# Antibody substitutions against a gammaproteobacterial YqcC-like domain-containing protein

Target sequence: MEKVEYQIADLLLAIETEMRRLALWGEQPPEPERLESLVPFCHDTLEFHQWLQWVFLPQMKRLLENGQTLPTECDIYPLAEYSFNQQPTDAAQLLTLILNFDRLISRNN

Starting antibody Fv: VH: EVQLQQSGPELVKPGASVKMSCKASGYTSIFYYMHWVKQKPGQGLEWIGYIDPDNGKTKYNEKFKGKATLTSDKSSSTAYMELSSLASEDSAVYYCARATVGAFLDYWGQGTLVTVSA VL: NIMMTQSPSSLAVSAGEKVTMSCKSSQSVFLSPNNLNLLAWYQQKPGQSPKLLIYWASKRYSGVPDRFTGSGSGTDFTLTISSVQAEDLAVYYCHQMTAPQTFGGGTKLEIK

Computed backbone of the complex, before any changes:
């Protein structure tokens, strides 16, 4: 890999692809009110997979597309693990992708 | 390493304003909000509000609306809090603290002591 | 606003003893859709900033010794220290992270 940005972009695509495979990708956006929660990161209004689809992935894609500074630390895996372990869905591959994303971002000082 | 470095102590007169800073290093601010917390000497903790330093959006504890103003400078990774119309009850240590995606405060600044001279 | 009531306000124990302290909220801090208790515990040693111990009521933060255990759900929460060490001298605060956020009044732990 010449740049970490290409690796990040590949992981974002893989995360979306896996979410679609697991039927965790919604066709319609959440109500606008749900995106304007008083609780940080919309924990009271969005399920974790909705936050991934409608908040996290668009923001990361925007950073890459605009050439903006990438984060130097990311730790979304604990919430992902907690959220999916409460569900019957076998999200092992998705969790692996999210863990790899956290590690890639955090190694990129 | 993640660090939150706050500005030094302030001694101010009643009725004045003070603006303190919280410089973040060791991370980029995406997905991390900056919270501010008040602690009077020998007393507990009181939440003031937060700012999303990426877009400048703020939320305030209603008690502190009109008293506290939160701002940020994205280019310097610095968050600011201004306290206006200072009175003796505003004498406290003021902390900045980083909120994670998981909704908890994992790193705290060292605190800024504000003393309002009676 | 959600009031957070901690008890006892203070206690003193000998090193090696088990300590239990309570945090009660006036309203549930359990949030769906994510099934999270947005409840954290912080330790503040004399002259220091608070440090995170427990998040989501029961998850131990990185580097926190396993003698610290958080439990409870909804409105009733407990922090337990299974074998108190001298360095555990601190005030312990619970914190709910809903909007608006509030802290408990603290429990001061002293070591005899």
């Amino acid at each position: 890999m010449e740049k970490v940005e290409y690796q990040i972009a590949d992981l974002l695509l893989a995360i979306e692809t896996e979410m679609r495979r697991l039927a965790l990708w919604g066709e319609q956006p959440p109500e606008p009110e749900r995106l304007e929660s008083l609780v940080p990161f919309c924990h009271d209004t969005l399920e974790f997979h909705q936050w991934l689809q409608w908040v996290f992935l668009p923001q990361m894609k925007r950073l890459l597309e605009n050439g903006q500074t990438l984060p130097t630390e990311c730790d979304i895996y604990p919430l992902a693990e907690y959220s999916f372990n409460q569900q019957p869905t076998d999200a092992a591959q998705l969790l692996t992708l999210i863990l790899n994303f956290d590690r890639l971002i955090s190694r990129n000082n | 390493e993640v660090q939150l470095q706050q500005s030094g102590p302030e001694l101010v007169k009643p009725g004045a304003s003070v603006k303190m800073s919280c410089k973040a290093s060791g991370y980029t601010s995406i997905f991390y909000y900056m919270h501010w917390v008040k602690q009077k000497p020998g007393q507990g903790l009181e939440w003031i509000g937060y700012i999303d330093p990426d877009n400048g959006k703020t939320k305030y504890n209603e008690k502190f609306k009109g008293k506290a103003t939160l701002t940020s400078d994205k280019s310097s990774s610095t968050a600011y809090m201004e306290l206006s119309s200072l009175a003796s009850e505003d004498s406290a240590v003021y902390y900045c603290a980083r909120a994670t995606v998981g909704a908890f405060l994992d790193y705290w600044g060292q605190g800024t002591l504000v003393t309002v001279s009676a | 606003n959600i009031m957070m009531t901690q008890s006892p306000s203070s206690l003193a124990v000998s090193a090696g003893e088990k300590v239990t302290m309570s945090c009660k909220s006036s309203q549930s801090v359990f949030l769906s859709p994510n099934n999270l208790n947005l409840l954290a515990w912080y330790q503040q040693k004399p002259g220091q900033s608070p440090k995170l111990l427990i998040y989501w009521a029961s998850k131990r933060y990185s580097g926190v010794p396993d003698r610290f255990t958080g439990s409870g759900s909804g409105t009733d929460f407990t922090l337990t220290i299974s074998s108190v060490q001298a360095e555990d001298l601190a005030v312990y605060y619970c914190h709910q992270m809903t909007a608006p956020q509030t802290f408990g009044g603290g429990t001061k732990l002293e070591i005899k």

The site combined a loop stretch from Glu36 to Glu47, a hydrophobic helical patch around Trp51 and Phe56, a loop around Glu73, and a helix bearing Pro78, Leu79 and Tyr82. Antibody residues are marked heavy or light, and unmarked residues belong to the target. Numbering runs sequentially along each chain.

All structures and binding effects were computed, and none was tested experimentally.

## Light threonine 98 to isoleucine

Light Thr98, in CDR-L3, grazed Val39. Owing to the isoleucine, the complex was predicted to weaken. No reliable pose emerged, leaving the cause unclear, though the lost hydroxyl or added bulk may have disturbed the loop. The starting sequence remained the working design.

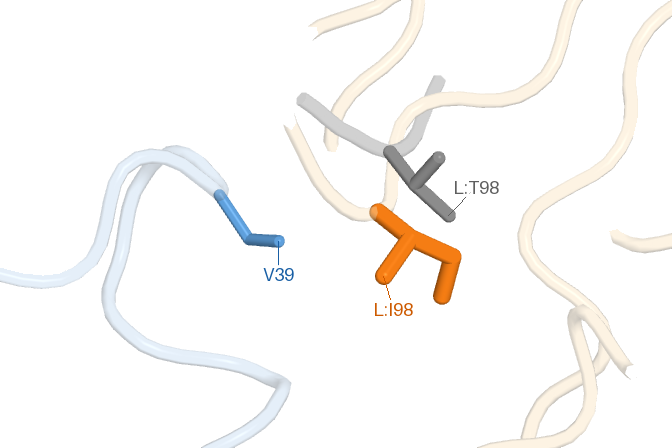
Light threonine 98 to isoleucine near Val39, with the old side chain gray, the new one orange and the target blue. Here and below, any dashes link polar atoms that lie close in one sampled model; the text goes by what most predictions agree on, which may be fewer bonds.

## Heavy isoleucine 30 to alanine, light tryptophan 56 to glutamate

Heavy Ile30 lay against Gln59, Leu63 and Pro71, while light Trp56 covered Pro78, Leu79 and Tyr82. In the presence of both substitutions, predicted binding appeared greatly diminished, and they were dropped. The complex could not be modeled with confidence. Both removed hydrophobic surface, and glutamate probably suited its nonpolar patch poorly, but their effects could not be separated.

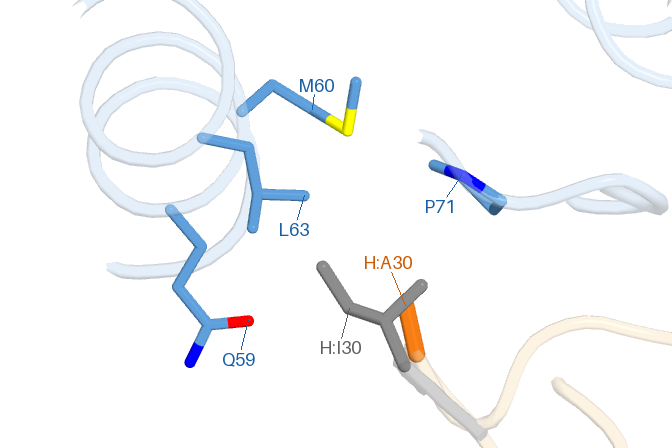
Heavy isoleucine 30 to alanine, overlaid on the earlier pose beside Gln59, Met60, Leu63 and Pro71.

## Light leucine 31 to phenylalanine

Light Leu31, in CDR-L1, rested against Asp44. Predicted affinity for the phenylalanine variant went down sharply, so leucine stayed. With no dependable pose to inspect, crowding of the target loop by the rigid ring was only a possible explanation.

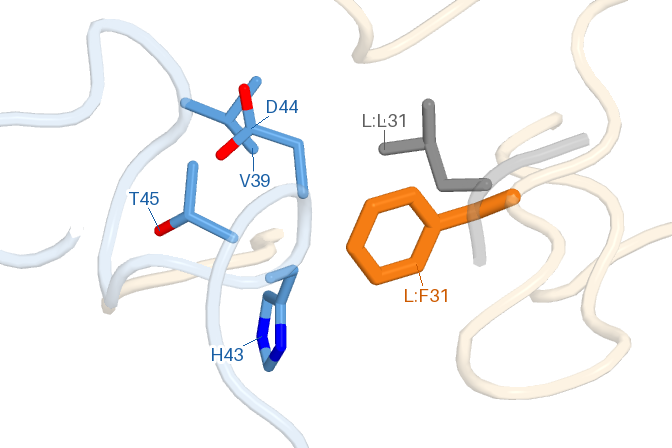
Light leucine 31 to phenylalanine, overlaid on the earlier pose near Val39, His43, Asp44 and Thr45.

## Heavy phenylalanine 31 to glycine, light serine 32 to alanine

Heavy Phe31 sat among Trp51, Phe56, Gln59 and Met60, and light Ser32 brushed His43 and Asp44. Versus the working design, this variant was predicted to be the weaker binder and was set aside. Its placement was uncertain. Glycine would leave the hydrophobic patch unfilled, although the lost serine hydroxyl could also have mattered.

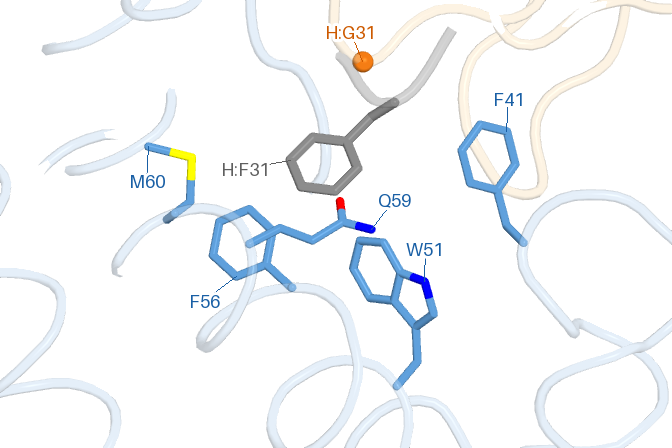
Heavy phenylalanine 31 to glycine, overlaid on the earlier pose among Phe41, Trp51, Phe56, Gln59 and Met60.

## Light proline 33 to valine

Light Pro33 ran alongside Asp44, Thr45, Leu46 and Glu47. Owing to the valine, the modeled complex strengthened, and this became the working design. Valine kept these contacts except Thr45, and light Leu31 now reached His43. Releasing proline's backbone constraint may have let CDR-L1 settle better while retaining a compact nonpolar side chain.

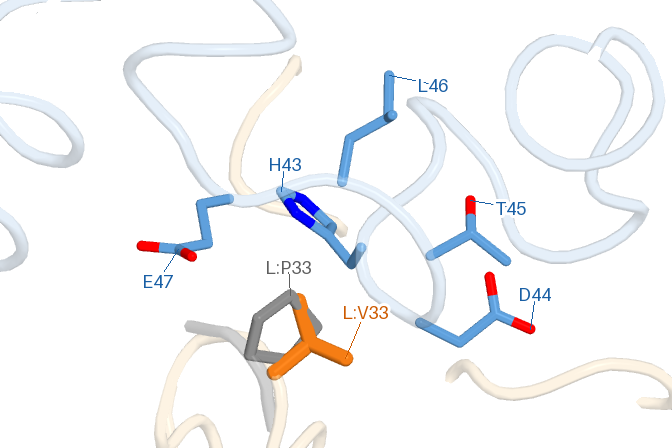
Light proline 33 to valine beside the target loop from His43 to Glu47.

## Heavy tyrosine 33 to glutamine, heavy alanine 99 to valine

Heavy Tyr33 leaned on Pro40 and Phe41, while heavy Ala99 only skimmed Phe41. In the presence of this pair, predicted binding appeared enhanced, and both were carried forward.

Glutamine preserved the tyrosine's contacts, and both the new valine and light Met97 met Pro40. Heavy Lys57 gained a salt bridge to Glu36. Heavy Tyr50 lost its hydrogen bond to the backbone of target Leu38, and light Leu38 left His43. The redistributed bulk may have seated Pro40 better, though neither substitution could be credited alone.

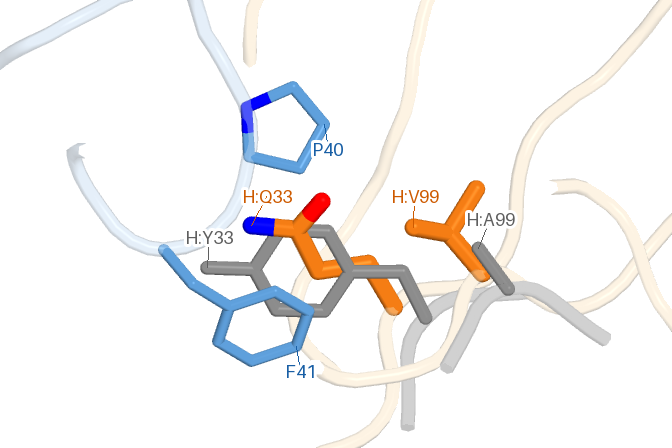
Heavy tyrosine 33 to glutamine and heavy alanine 99 to valine beside Pro40 and Phe41.

## Heavy phenylalanine 31 to leucine, light leucine 36 to histidine

Heavy Phe31 now contacted Phe56, Gln59 and Met60, and light Leu36 touched His43 and Tyr82. Predicted affinity for the double variant stayed about the same, and it was not adopted.

The leucine met Trp51 and Phe56, while the histidine kept its predecessor's contacts and hydrogen-bonded to His43. Heavy Thr28 gained hydrogen bonds to Thr72, but the Glu36 salt bridge and light Trp56's contact with Pro78 disappeared. Gains and losses may have balanced, with leucine still supplying hydrophobic bulk.

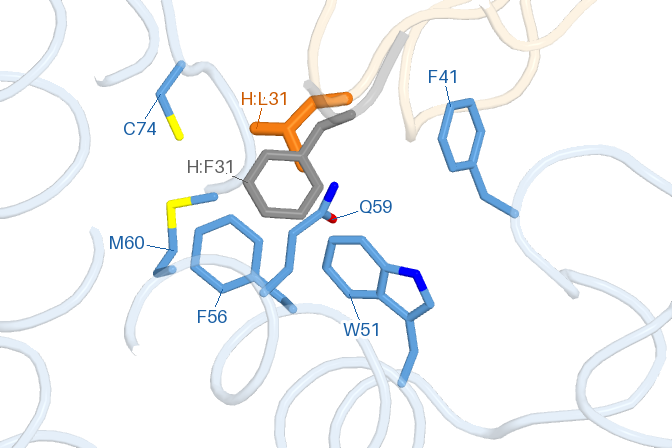
Heavy phenylalanine 31 to leucine among Phe41, Trp51, Phe56, Gln59, Met60 and Cys74.

## Heavy tyrosine 32 to phenylalanine, heavy aspartate 54 to serine

Heavy Tyr32 lightly touched Phe41, Glu73 and Cys74, and heavy Asp54 had no consistent partner. Versus the working design, the variant was predicted to bind about equally well, so neither substitution was kept. Phenylalanine grazed Phe41, serine grazed Gln59, and heavy Tyr27 picked up Glu73. The removed hydroxyl and charge seemed to have contributed little.

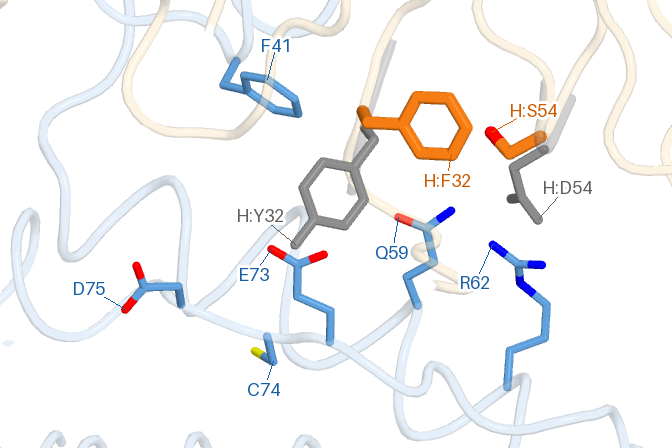
Heavy tyrosine 32 to phenylalanine and heavy aspartate 54 to serine near Phe41, Gln59, Arg62 and Glu73 to Asp75.

## Heavy glycine 26 to tryptophan, heavy serine 29 to glycine

In CDR-H1, heavy Gly26 just reached Thr72, and heavy Ser29 made no lasting target contact. Owing to these substitutions, the complex was predicted to strengthen, and both entered the working design.

Tryptophan lay against Glu73, while the new glycine stayed clear of the target. Heavy Phe31 gained Cys74, and heavy Gln33 lost Pro40. The indole probably added contact surface and glycine may have eased the loop's fit, but their shares were unresolved.

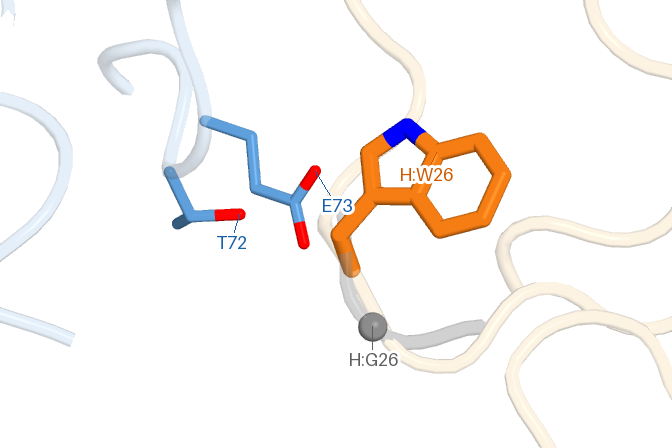
Heavy glycine 26 to tryptophan beside Thr72 and Glu73.

## Light asparagine 34 to serine

Light Asn34 hydrogen-bonded to the backbones of His43, Leu46 and Phe48, touched Glu47, and bonded to Gln86 through its own backbone. In the presence of serine, predicted binding appeared essentially unaffected, and asparagine stayed.

Serine engaged only His43, keeping that backbone bond. Heavy Ile30 gained Met60, and light Val33 gained Thr45. Either these contacts compensated, or the asparagine's network mattered less than its extent suggested.

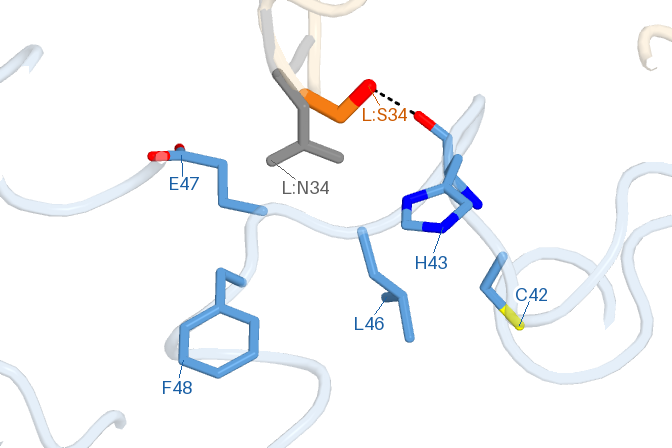
Light asparagine 34 to serine near Cys42, His43, Leu46, Glu47 and Phe48.

## Heavy glutamine 33 to tyrosine

Heavy Gln33 contacted Phe41, and this substitution restored the starting residue. Predicted affinity for the tyrosine variant went down, so glutamine was retained. Tyrosine reached both Pro40 and Phe41, and light Leu38 regained His43, so the contacts did not explain the decline. The slimmer, more flexible glutamine may have fitted better alongside heavy Val99.

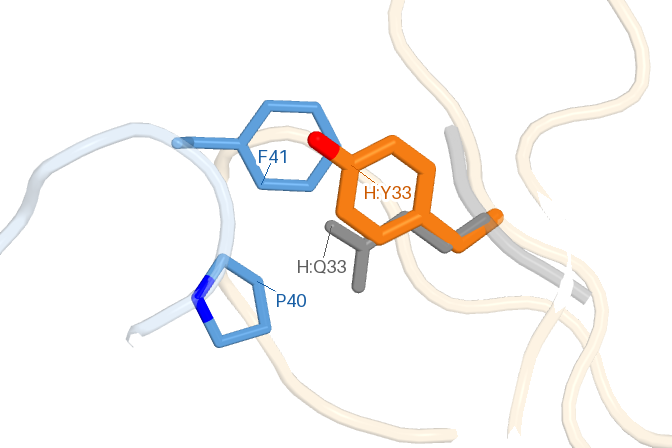
Heavy glutamine 33 to tyrosine beside Pro40 and Phe41.

## Heavy tyrosine 27 to tryptophan

Heavy Tyr27 rested on Thr69 and hydrogen-bonded to Thr72 through its own backbone. Versus the working design, the tryptophan variant was modeled as a roughly equal binder and was not taken forward. Tryptophan held no stable target contact, suggesting that these peripheral interactions added little.

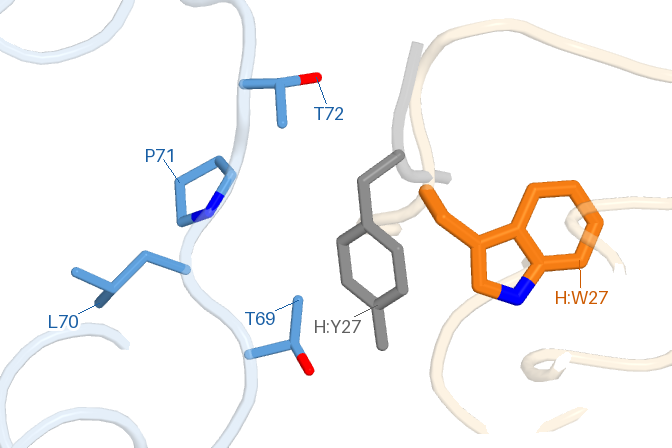
Heavy tyrosine 27 to tryptophan near Thr69, Leu70, Pro71 and Thr72.

## Light asparagine 34 to aspartate

Light Asn34 still bonded to the backbones of His43, Leu46 and Phe48, with further contacts to Glu47 and Gln86. Owing to the aspartate, the modeled complex weakened, and the substitution was discarded.

Aspartate touched and hydrogen-bonded to His43 alone, while light Leu36 lost that residue. Serine had shed much of the same network without penalty, so charge was the likelier cause. A carboxylate cannot donate hydrogen bonds to backbone carbonyls and may have been repelled by Asp44 and Glu47.

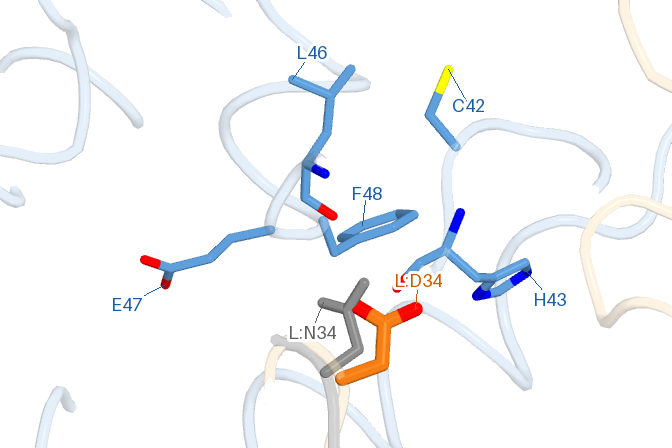
Light asparagine 34 to aspartate near Cys42, His43, Leu46, Glu47 and Phe48.

## Light tryptophan 56 to leucine

Light Trp56, in CDR-L2, spanned Pro78, Leu79 and Tyr82. In the presence of leucine, predicted binding appeared severely diminished, so tryptophan stayed.

Leucine reached only Tyr82. Light Asn35 lost its backbone bond to Tyr82 and heavy Val99 left Pro40, although light Leu36 gained Leu79 and light Val33 gained Thr45. Hydrophobicity alone seemed insufficient: this helix apparently needed the indole's broad face, consistent with the earlier glutamate-containing design.

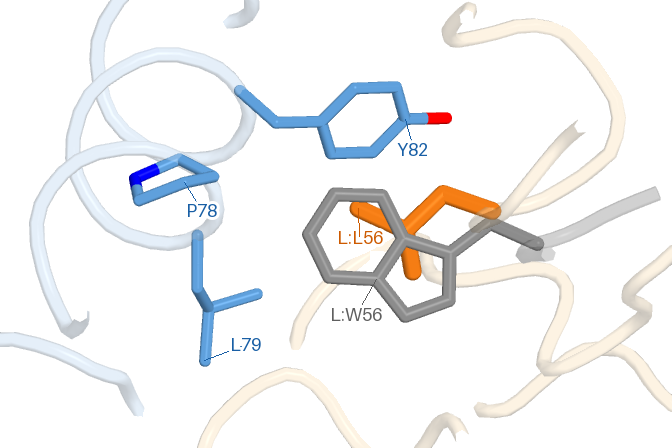
Light tryptophan 56 to leucine against Pro78, Leu79 and Tyr82.

## Heavy leucine 105 to isoleucine

Heavy Leu105, in CDR-H3, had no persistent contact with the target. Predicted affinity for the isoleucine variant went up, and it became the working design. Isoleucine also stayed off the target, but heavy Gln33 regained Pro40. The effect was presumably indirect, perhaps through beta-branching altering how the loop was supported.

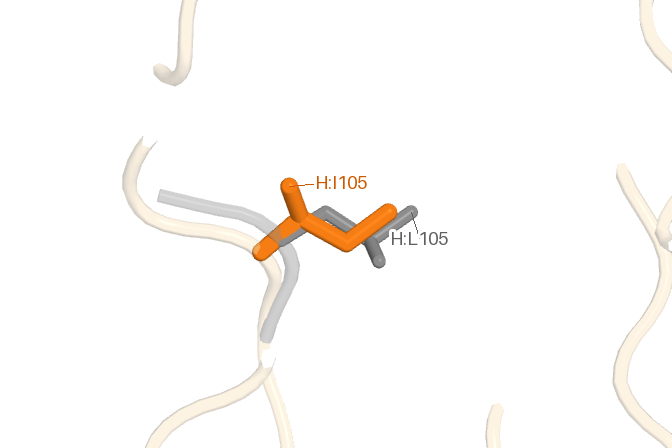
Heavy leucine 105 to isoleucine, with no target residue near enough to be shown.

## The final design

Best sequence overall: VH: EVQLQQSGPELVKPGASVKMSCKASWYTGIFYQMHWVKQKPGQGLEWIGYIDPDNGKTKYNEKFKGKATLTSDKSSSTAYMELSSLASEDSAVYYCARVTVGAFIDYWGQGTLVTVSA VL: NIMMTQSPSSLAVSAGEKVTMSCKSSQSVFLSVNNLNLLAWYQQKPGQSPKLLIYWASKRYSGVPDRFTGSGSGTDFTLTISSVQAEDLAVYYCHQMTAPQTFGGGTKLEIK

This design carried heavy Trp26, Gly29, Gln33, Val99 and Ile105, plus light Val33. It was predicted to bind far better than the start, with a confidently modeled interface.

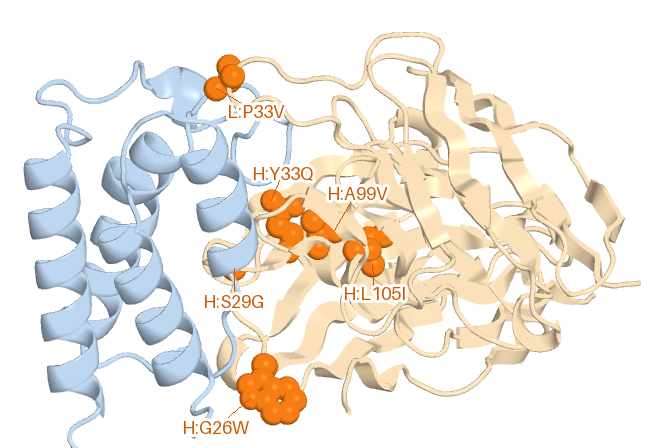
The final complex, with the target pale blue, the antibody pale orange and side chains that differ from the start as orange spheres.

## What the target wanted from a binder

The predictions favored a broad aromatic side chain at light 56, over Pro78, Leu79 and Tyr82, and hydrophobic bulk at heavy 31, against Trp51 and Phe56. Heavy Val101, never varied, nestled among Phe41, Trp51, Ile76 and Leu79 and bonded to His43 through its backbone. Heavy Arg98, also never varied, formed a salt bridge with Glu73, which heavy Trp26 flanked.

Along the acidic loop, the models preferred leucine at light 31, valine at light 33 and a neutral hydrogen-bonding residue at light 34. They also favored glutamine over tyrosine at heavy 33, with heavy Val99 present, and isoleucine at heavy 105, away from the target.

The predictions argued against shrinking light Trp56, placing phenylalanine at light 31 or isoleucine at light 98, and putting negative charge at light 34. Stripping heavy 30 or 31 also looked unfavorable, though each was tried only alongside another substitution.